# A minibinder against a Paenibacillus DUF4878 domain-containing protein

The surface covered by this binder combined a helical patch rich in tryptophan and other nonpolar residues, neighbouring loops, and strands carrying arginines. It belonged to a DUF4878 domain-containing protein from an unclassified Paenibacillus, and the sequence used may be just one domain. All structures and binding effects described here were computed, and none was measured.

Target sequence: MLDGFRTIKQQKLSDDPELNSVVVSYLDDFNDIYKWSEYASDDFIAKVYMWCSGDTSESKTIDEMKALYAEISKETANITDYEINEMNKINADEYEVVVYRSWDNGSDDTAVYSMIKMDGVWKVDDRY

Starting binder, 64 residues: MTEKEILELFRRKAEEFRETGDPLVFQEISQIGNFLKKNAEALGMNEAYAEVKEFLLDVIGKMA

The two are predicted to dock like this:
């Protein structure tokens, strides 16, 4: 019994329901930048775009970055499952969230997201 | 440049990217990918292109 249940994903949520909703929504919408970007800061969107494209010119609008990322990502692996393993409060406006991610190419990884409260709204601001 | 030579260049850059996370290094790898996308069939470099493409798509898909 214990061995079988250890493989079931586990959502370790915080005491902040708005933060929990943003994290879950970001991960649920992961495969569509036009959806997950609503839960992310412009800085994070720009970082993801720069990493994927190599374009450091700062000449593009956020909407242009989203369009180019959407095109690039058509052939990339997609999340099939996730497990929120930790939500660690840094301060009132900052959390680190540890997420185990499973991909449709059969791989998995762990991501650490920086969550920042910006003007009263939680956003994904970094990943390391 | 031979297929072996372009794979060696790619693998050095991929290692540098894994060590530094530098977006300019990733851009250099992307330029190798673009060259291979345009030229691999004509030059007999389809194995090199497949390896570079797989690396690029894996990194891109996991950045968010």
């Amino acid at each position: 019994m214990l061995d079988g249940f250890r493989t079931i994903k586990q959502q370790k949520l915080s005491d902040d329901p708005e933060l929990n909703s943003v994290v879950v929504s970001y991960l649920d919408d992961f495969n569509d930048i036009y959806k997950w970007s609503e839960y992310a800061s412009d800085d994070f969107i720009a970082k993801v775009y720069m990493w994927c494209s190599g374009d450091t010119s700062e000449s593009k609008t956020i909407d242009e970055m989203k369009a180019l990322y959407a095109e690039i990502s058509k052939e990339t692996a997609n999340i099939t499952d996730y497990e929120i393993n930790e939500m660690n409060k840094i301060n009132a406006d900052e959390y680190e969230v540890v997420v185990y991610r499973s991909w449709d190419n059969g791989s998995d990884d762990t991501a650490v997201y920086s969550m920042i409260k910006m003007d009263g709204v939680w956003k994904v601001d970094d990943r390391y | 440049m031979t297929e072996k030579e372009i794979l060696e260049l790619f693998r050095r850059k991929a290692e540098e990217f894994r060590e530094t996370g530098d977006p300019l290094v990733f851009q250099e790898i992307s330029q190798i990918g673009n060259f291979l996308k345009k030229n691999a069939e004509a030059l007999g470099m389809n194995e090199a292109y497949a390896e570079v493409k797989e690396f690029l798509l894996d990194v891109i898909g996991k950045m968010a």

At the start, binder helix 2 lay against target M50, W51, C52 and G54. Helix 3 ran past target E75 and T76, and the binder's last residues reached target W103, R101 and R127. Every change below was in the binder, and each mutant was compared with the parent, meaning the best design up to that point.

## The binder's C-terminal end

G61->S with A64->E likely disfavored complex formation. The mutant could not be placed reliably on the target. Binder G61 had only grazed the surface, whereas the terminal A64 had nestled against target F30, W36 and V48. A charged glutamate may have suited that nonpolar pocket poorly, although the serine could also have contributed.

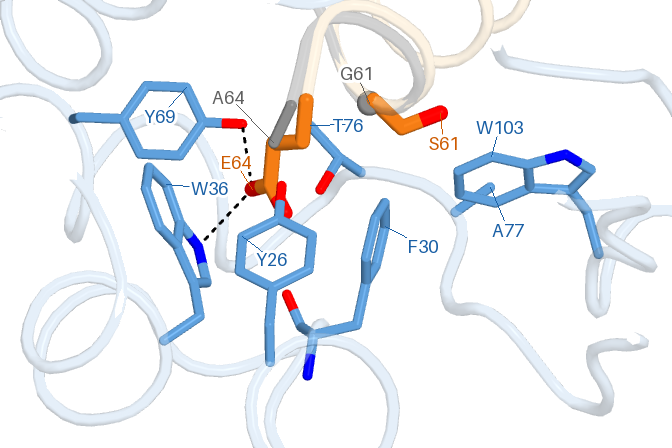
A64->E and G61->S near target F30, W36, T76 and W103, with old side chains gray, new ones orange and target residues blue. Throughout, dashed lines are the polar contacts of just the one model drawn; a bond that most other predictions lack is treated as absent in the text.

What F17->H and M63->F did, basically, was leave predicted binding as it was. Binder position 17 lost its contact with target W51. At 63, phenylalanine kept W51 and reached target V48, while giving up C52 and a backbone hydrogen bond to R127. The site apparently accepted another large hydrophobic residue.

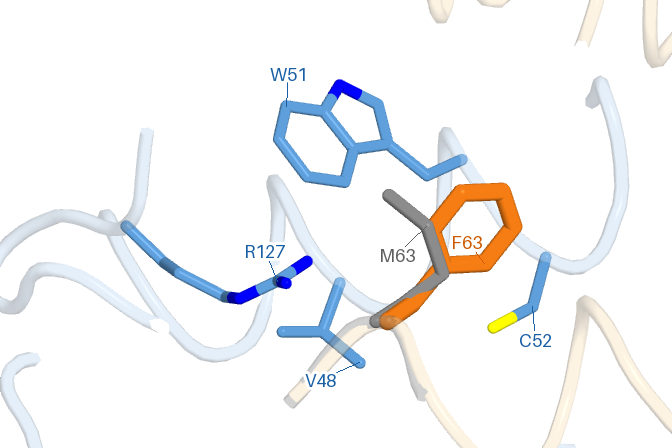
M63->F beside target V48, W51, C52 and R127.

For K62->Q with M63->F, the binding outlook was likely neutral. Binder Q62 lost the hydrogen bond to target S107 but still lay against W103 and bonded through its backbone to R101 and R127. F63 covered target W51 and C52. Lysine's charge therefore seemed dispensable in this setting.

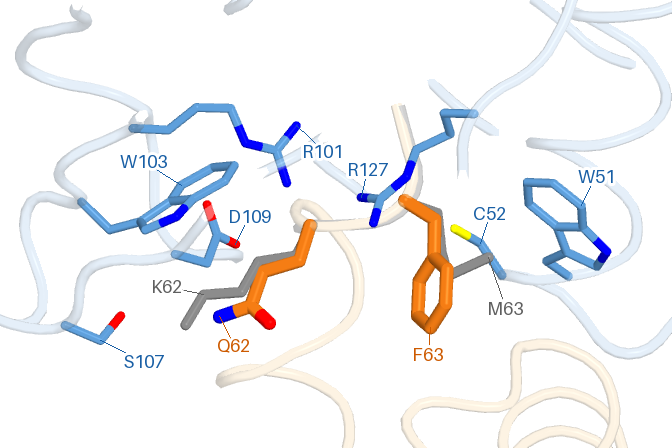
K62->Q and M63->F among target W51, C52, W103, S107 and R127.

## Helices 2 and 3 around target C52

With Q31->R and I60->S, the modelled association was far stronger than in the parent. Binder Q31 had made no lasting contact, but the longer arginine lay against target G54 and hydrogen-bonded to T56. S60 gave up isoleucine's contacts with target I72 and T76, kept C52 and made a backbone hydrogen bond to Y69. Binder S30 also gained a bond to the target W51 backbone. Neither change could take sole credit, and both were carried into the new parent.

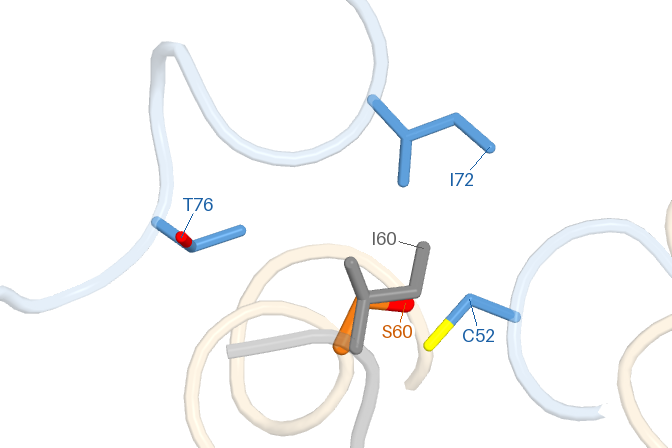
I60->S beside target C52, I72 and T76.

The D58->G, M63->A mutant was predicted to bind far less tightly than that parent. No dependable binding arrangement emerged. Binder D58 had merely brushed target N105, while M63 had covered W51 and C52. Alanine probably left that patch underfilled, and glycine may have loosened helix 3.

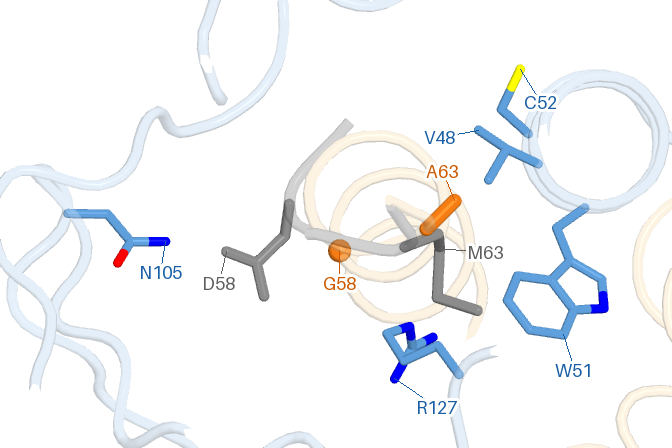
M63->A and D58->G with target W51, C52, N105 and R127.

R31->S with G61->Q likely disfavored complex formation severely. The mutant's position on the target became uncertain. Serine was presumably too short to reproduce binder R31's reach to target G54 and T56, while glutamine put a long polar chain where glycine had skimmed target T76 and W103.

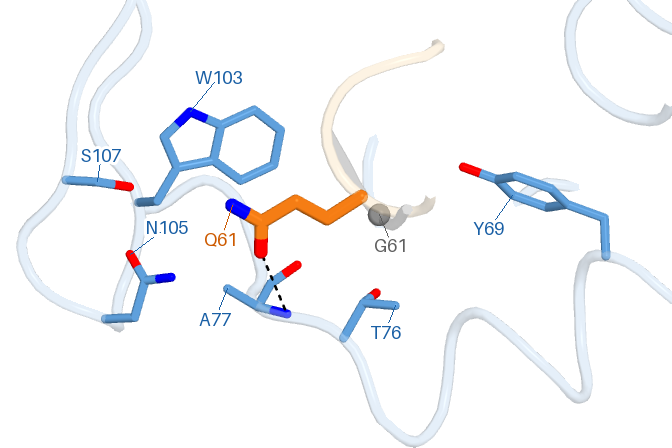
G61->Q near target Y69, T76, A77 and W103.

The effect of N34->H and M63->F was, basically, to cut predicted binding sharply. No convincing complex formed in the model. Binder N34 had hydrogen-bonded to the target S53 backbone, a geometry histidine might not match. Because F63 had been tolerated earlier, suspicion fell on H34, although those comparisons used a different parent.

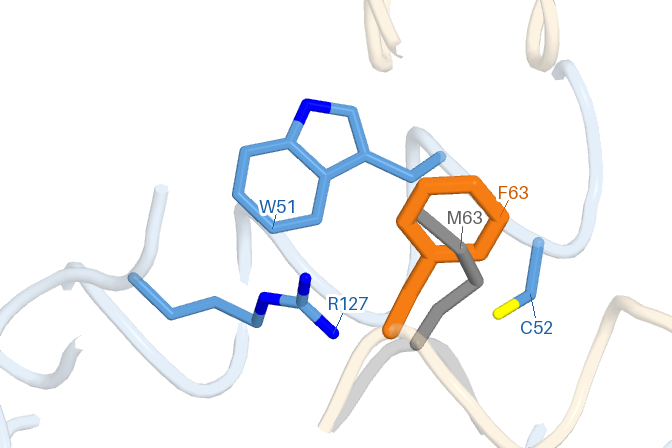
M63->F beside target W51, C52 and R127.

For Q27->M with G61->P, the binding outlook was likely positive. Binder M27 kept glutamine's contacts with target M50 and W51 and extended to G54 and T56. P61 rested against target T76, A77 and W103, turning a glancing approach into close packing. Proline often disrupts helices, but so near the chain's end its compact nonpolar ring apparently fitted. Although binder S60 lost its hold on target C52 and Y69, the pair was carried forward as the new parent.

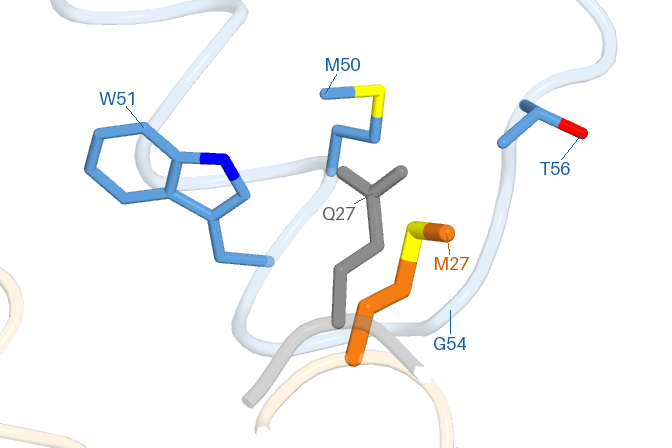
Q27->M against target M50, W51, G54 and T56.

## Helix 3 between the target's loops and strands

In the K62->R, M63->L mutant, the computed attachment was far weaker than in the parent. Binder R62 kept lysine's hydrogen bonds and lost its contact with target D109, while L63 still touched W51 and C52. Binder M27, S30 and L57 also shed contacts, suggesting a small shift in seating, but these differences did not clearly explain so large a drop.

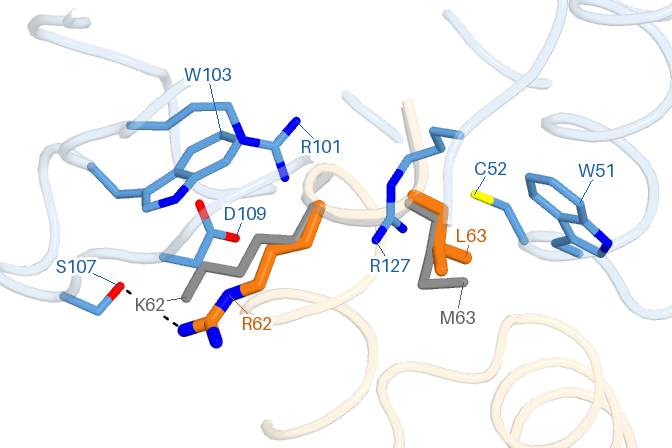
K62->R and M63->L among target W51, C52, W103, S107 and D109.

The F26->H, L57->H mutant was expected to bind much less tightly than the parent. Binder H26 exchanged phenylalanine's packing against target W51 and C52 for a hydrogen bond to the W51 backbone. H57 kept target E75 but lost T76 and a backbone-to-backbone bond with A77. Polar rings seemed poor substitutes for nonpolar cover at one or both sites.

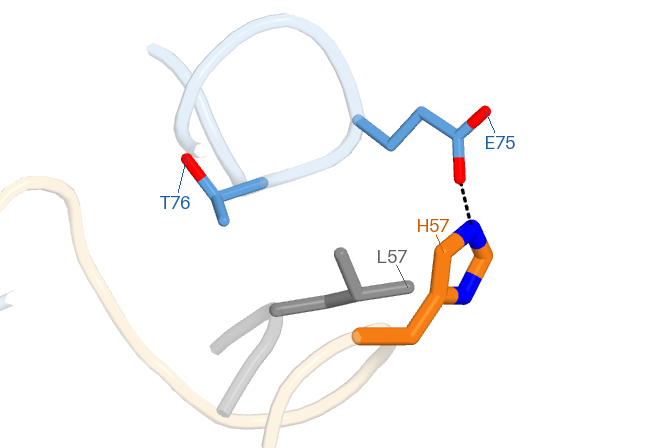
L57->H beside target E75 and T76.

K62->Q with M63->S likely disfavored complex formation strongly. The model found no trustworthy placement. Q62 had been tolerated alongside F63 in the starting binder, so the likelier cause was small, polar S63 failing to cover target W51 and C52 as methionine had.

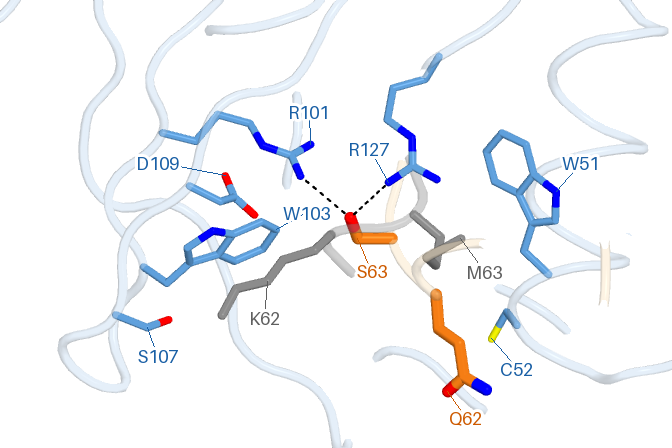
M63->S and K62->Q with target W51, C52, W103 and R127.

What L57->N and S60->D did was greatly reduce predicted binding. The binder settled in a different orientation. Position 57 left target E75, T76 and A77 to hydrogen-bond with the D108 backbone, and binder D60, replacing a lightly engaged serine, only grazed target R127. Losing leucine's packing may have released helix 3, though the added charge could also have mattered.

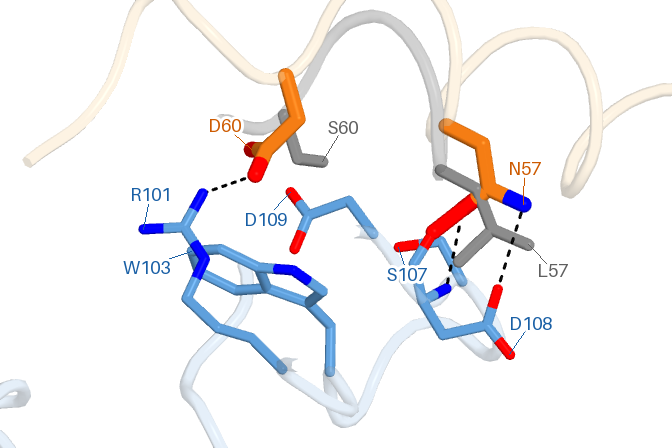
L57->N and S60->D near target R101, W103 and D108, with the old binder laid onto the new pose.

## Helix 2, target W51 to T56, and the adjoining sites

For S30->M with R31->H, the binding outlook was likely very negative. Binder M30 touched target C52, S53 and G54, but lacked the hydroxyl with which serine could bond to the W51 and C52 backbone. H31 lost arginine's hydrogen bonds to target G54 and T56. The exposed backbone in this stretch appeared to need polar partners more than added bulk.

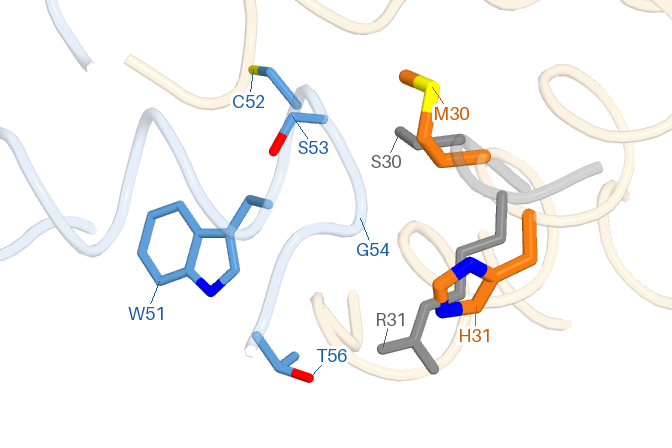
S30->M and R31->H along target W51, C52, S53, G54 and T56.

With R31->Y and K62->Y, the modelled association was far weaker than in the parent. No reliable complex was obtained. Binder R31 had engaged target G54 and T56, and K62 had lain along W103 and D109 while bonding to S107. Rigid rings probably could not follow the paths of these flexible chains, at either or both positions.

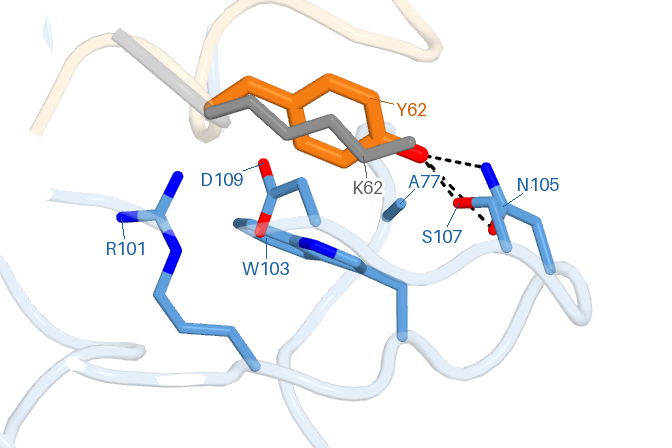
K62->Y near target R101, W103, S107 and D109.

The P23->E, L24->I mutant was predicted to bind about as tightly as the parent. Binder E23 kept proline's contact with target W51 and added a salt bridge to R127, while position 24 went from a faint contact to nothing steady. An exposed salt bridge competes with water, which may explain the lack of gain. The parent was retained.

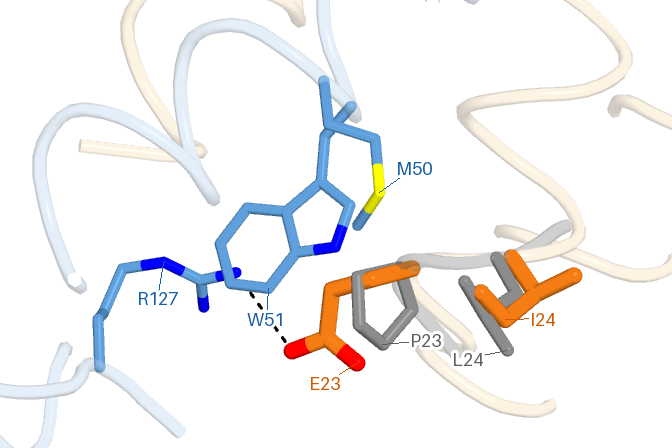
P23->E and L24->I near target M50, W51 and R127.

P23->Y with S30->N likely disfavored complex formation by a wide margin. Binder Y23 touched target M50 as well as W51, but N30 only skimmed the stretch where serine had hydrogen-bonded, and binder R31 lost target G54. Polarity alone seemed insufficient at 30, although the bulky tyrosine might also have displaced the helix.

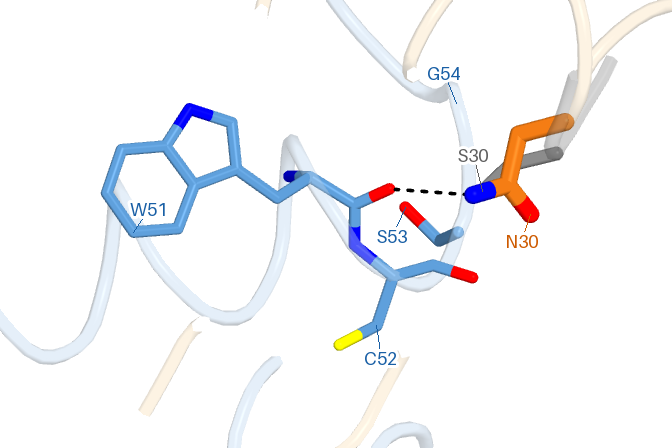
S30->N beside target W51, C52, S53 and G54.

Basically, F26->W and S60->M lowered predicted binding substantially. Binder W26 lay against target W51 and bonded to its backbone, but lost C52. M60 touched target C52, I72 and T76, much as the original isoleucine had. Meanwhile binder S30 lost its bonds to the target backbone, suggesting that extra bulk at one or both sites had pushed helix 2 out of place.

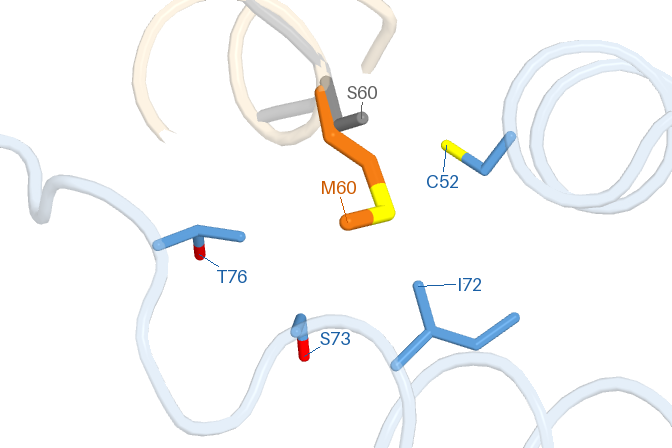
S60->M among target C52, I72, S73 and T76.

For S30->K with K62->M, the binding outlook was likely very negative. The mutant had no well-supported position on the target. Lysine was probably too long for binder S30's close approach to target W51 and C52, and methionine could not replace binder K62's side-chain hydrogen bond to target S107.

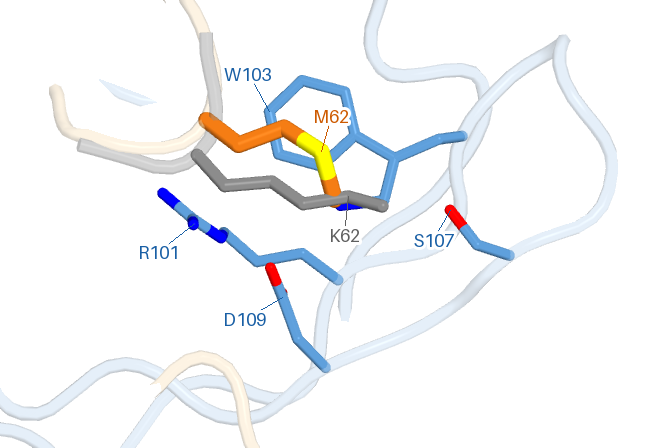
K62->M near target R101, W103, S107 and D109.

In the R31->Y, A64->E mutant, the computed attachment was much weaker than in the parent. Its placement was unresolved. Tyrosine removed the binder arginine that had bonded to target G54 and T56, and glutamate brought charge to where binder A64 had met target F30 and V48. Each had appeared in an earlier weakened mutant, but never alone, so their shares remained unknown.

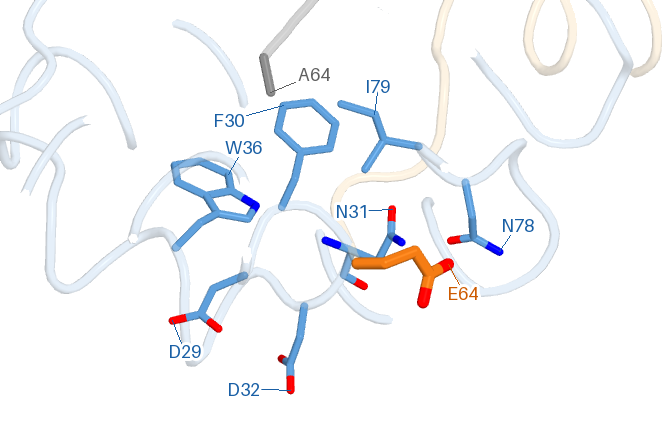
A64->E near target F30, D32 and W36, with the mutant laid onto the parent's pose.

## The resulting interface

The best design carried Q27->M, Q31->R, I60->S and G61->P. It was predicted to bind far better than the starting binder, with a confidently modelled interface.

Final sequence: MTEKEILELFRRKAEEFRETGDPLVFMEISRIGNFLKKNAEALGMNEAYAEVKEFLLDVSPKMA

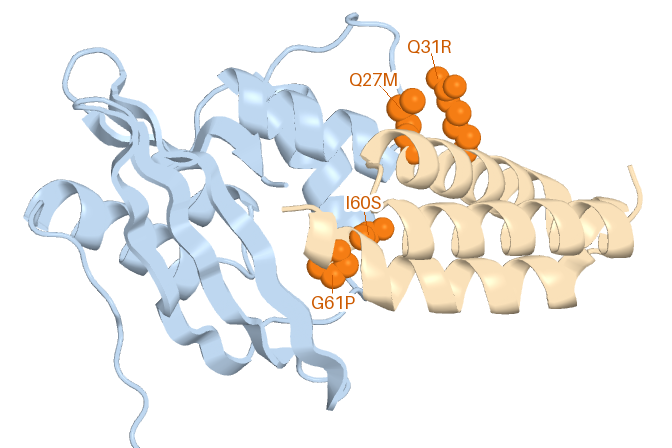
The whole final complex, with the target pale blue, the binder pale orange and side chains differing from the start as orange spheres.

Because changes came in pairs, the preferences at single positions remained inferences. The predictions favored nonpolar cover for target W51 and C52, supplied by binder F26, M27 and M63. Along the adjoining target backbone and loop they favored precisely sized hydrogen-bond donors: serine at binder 30, arginine at 31 and asparagine at 34.

On helix 3, they favored leucine at 57 against target E75 and T76, a small residue at 60, and proline at 61 against target W103. Lysine suited binder 62 and alanine suited 64, with their backbones bonding to target R101 and, respectively, R127 and Y113. Glutamate at binder 23 was tolerated without benefit.

The predictions argued against enlarging binder 30, replacing R31 with short or aromatic residues, putting histidine at 26 or polar residues at 57, shrinking 63, or adding a charged side chain at 64. New contacts generally failed to compensate when the hydrogen bonds to target W51 through T56 were lost.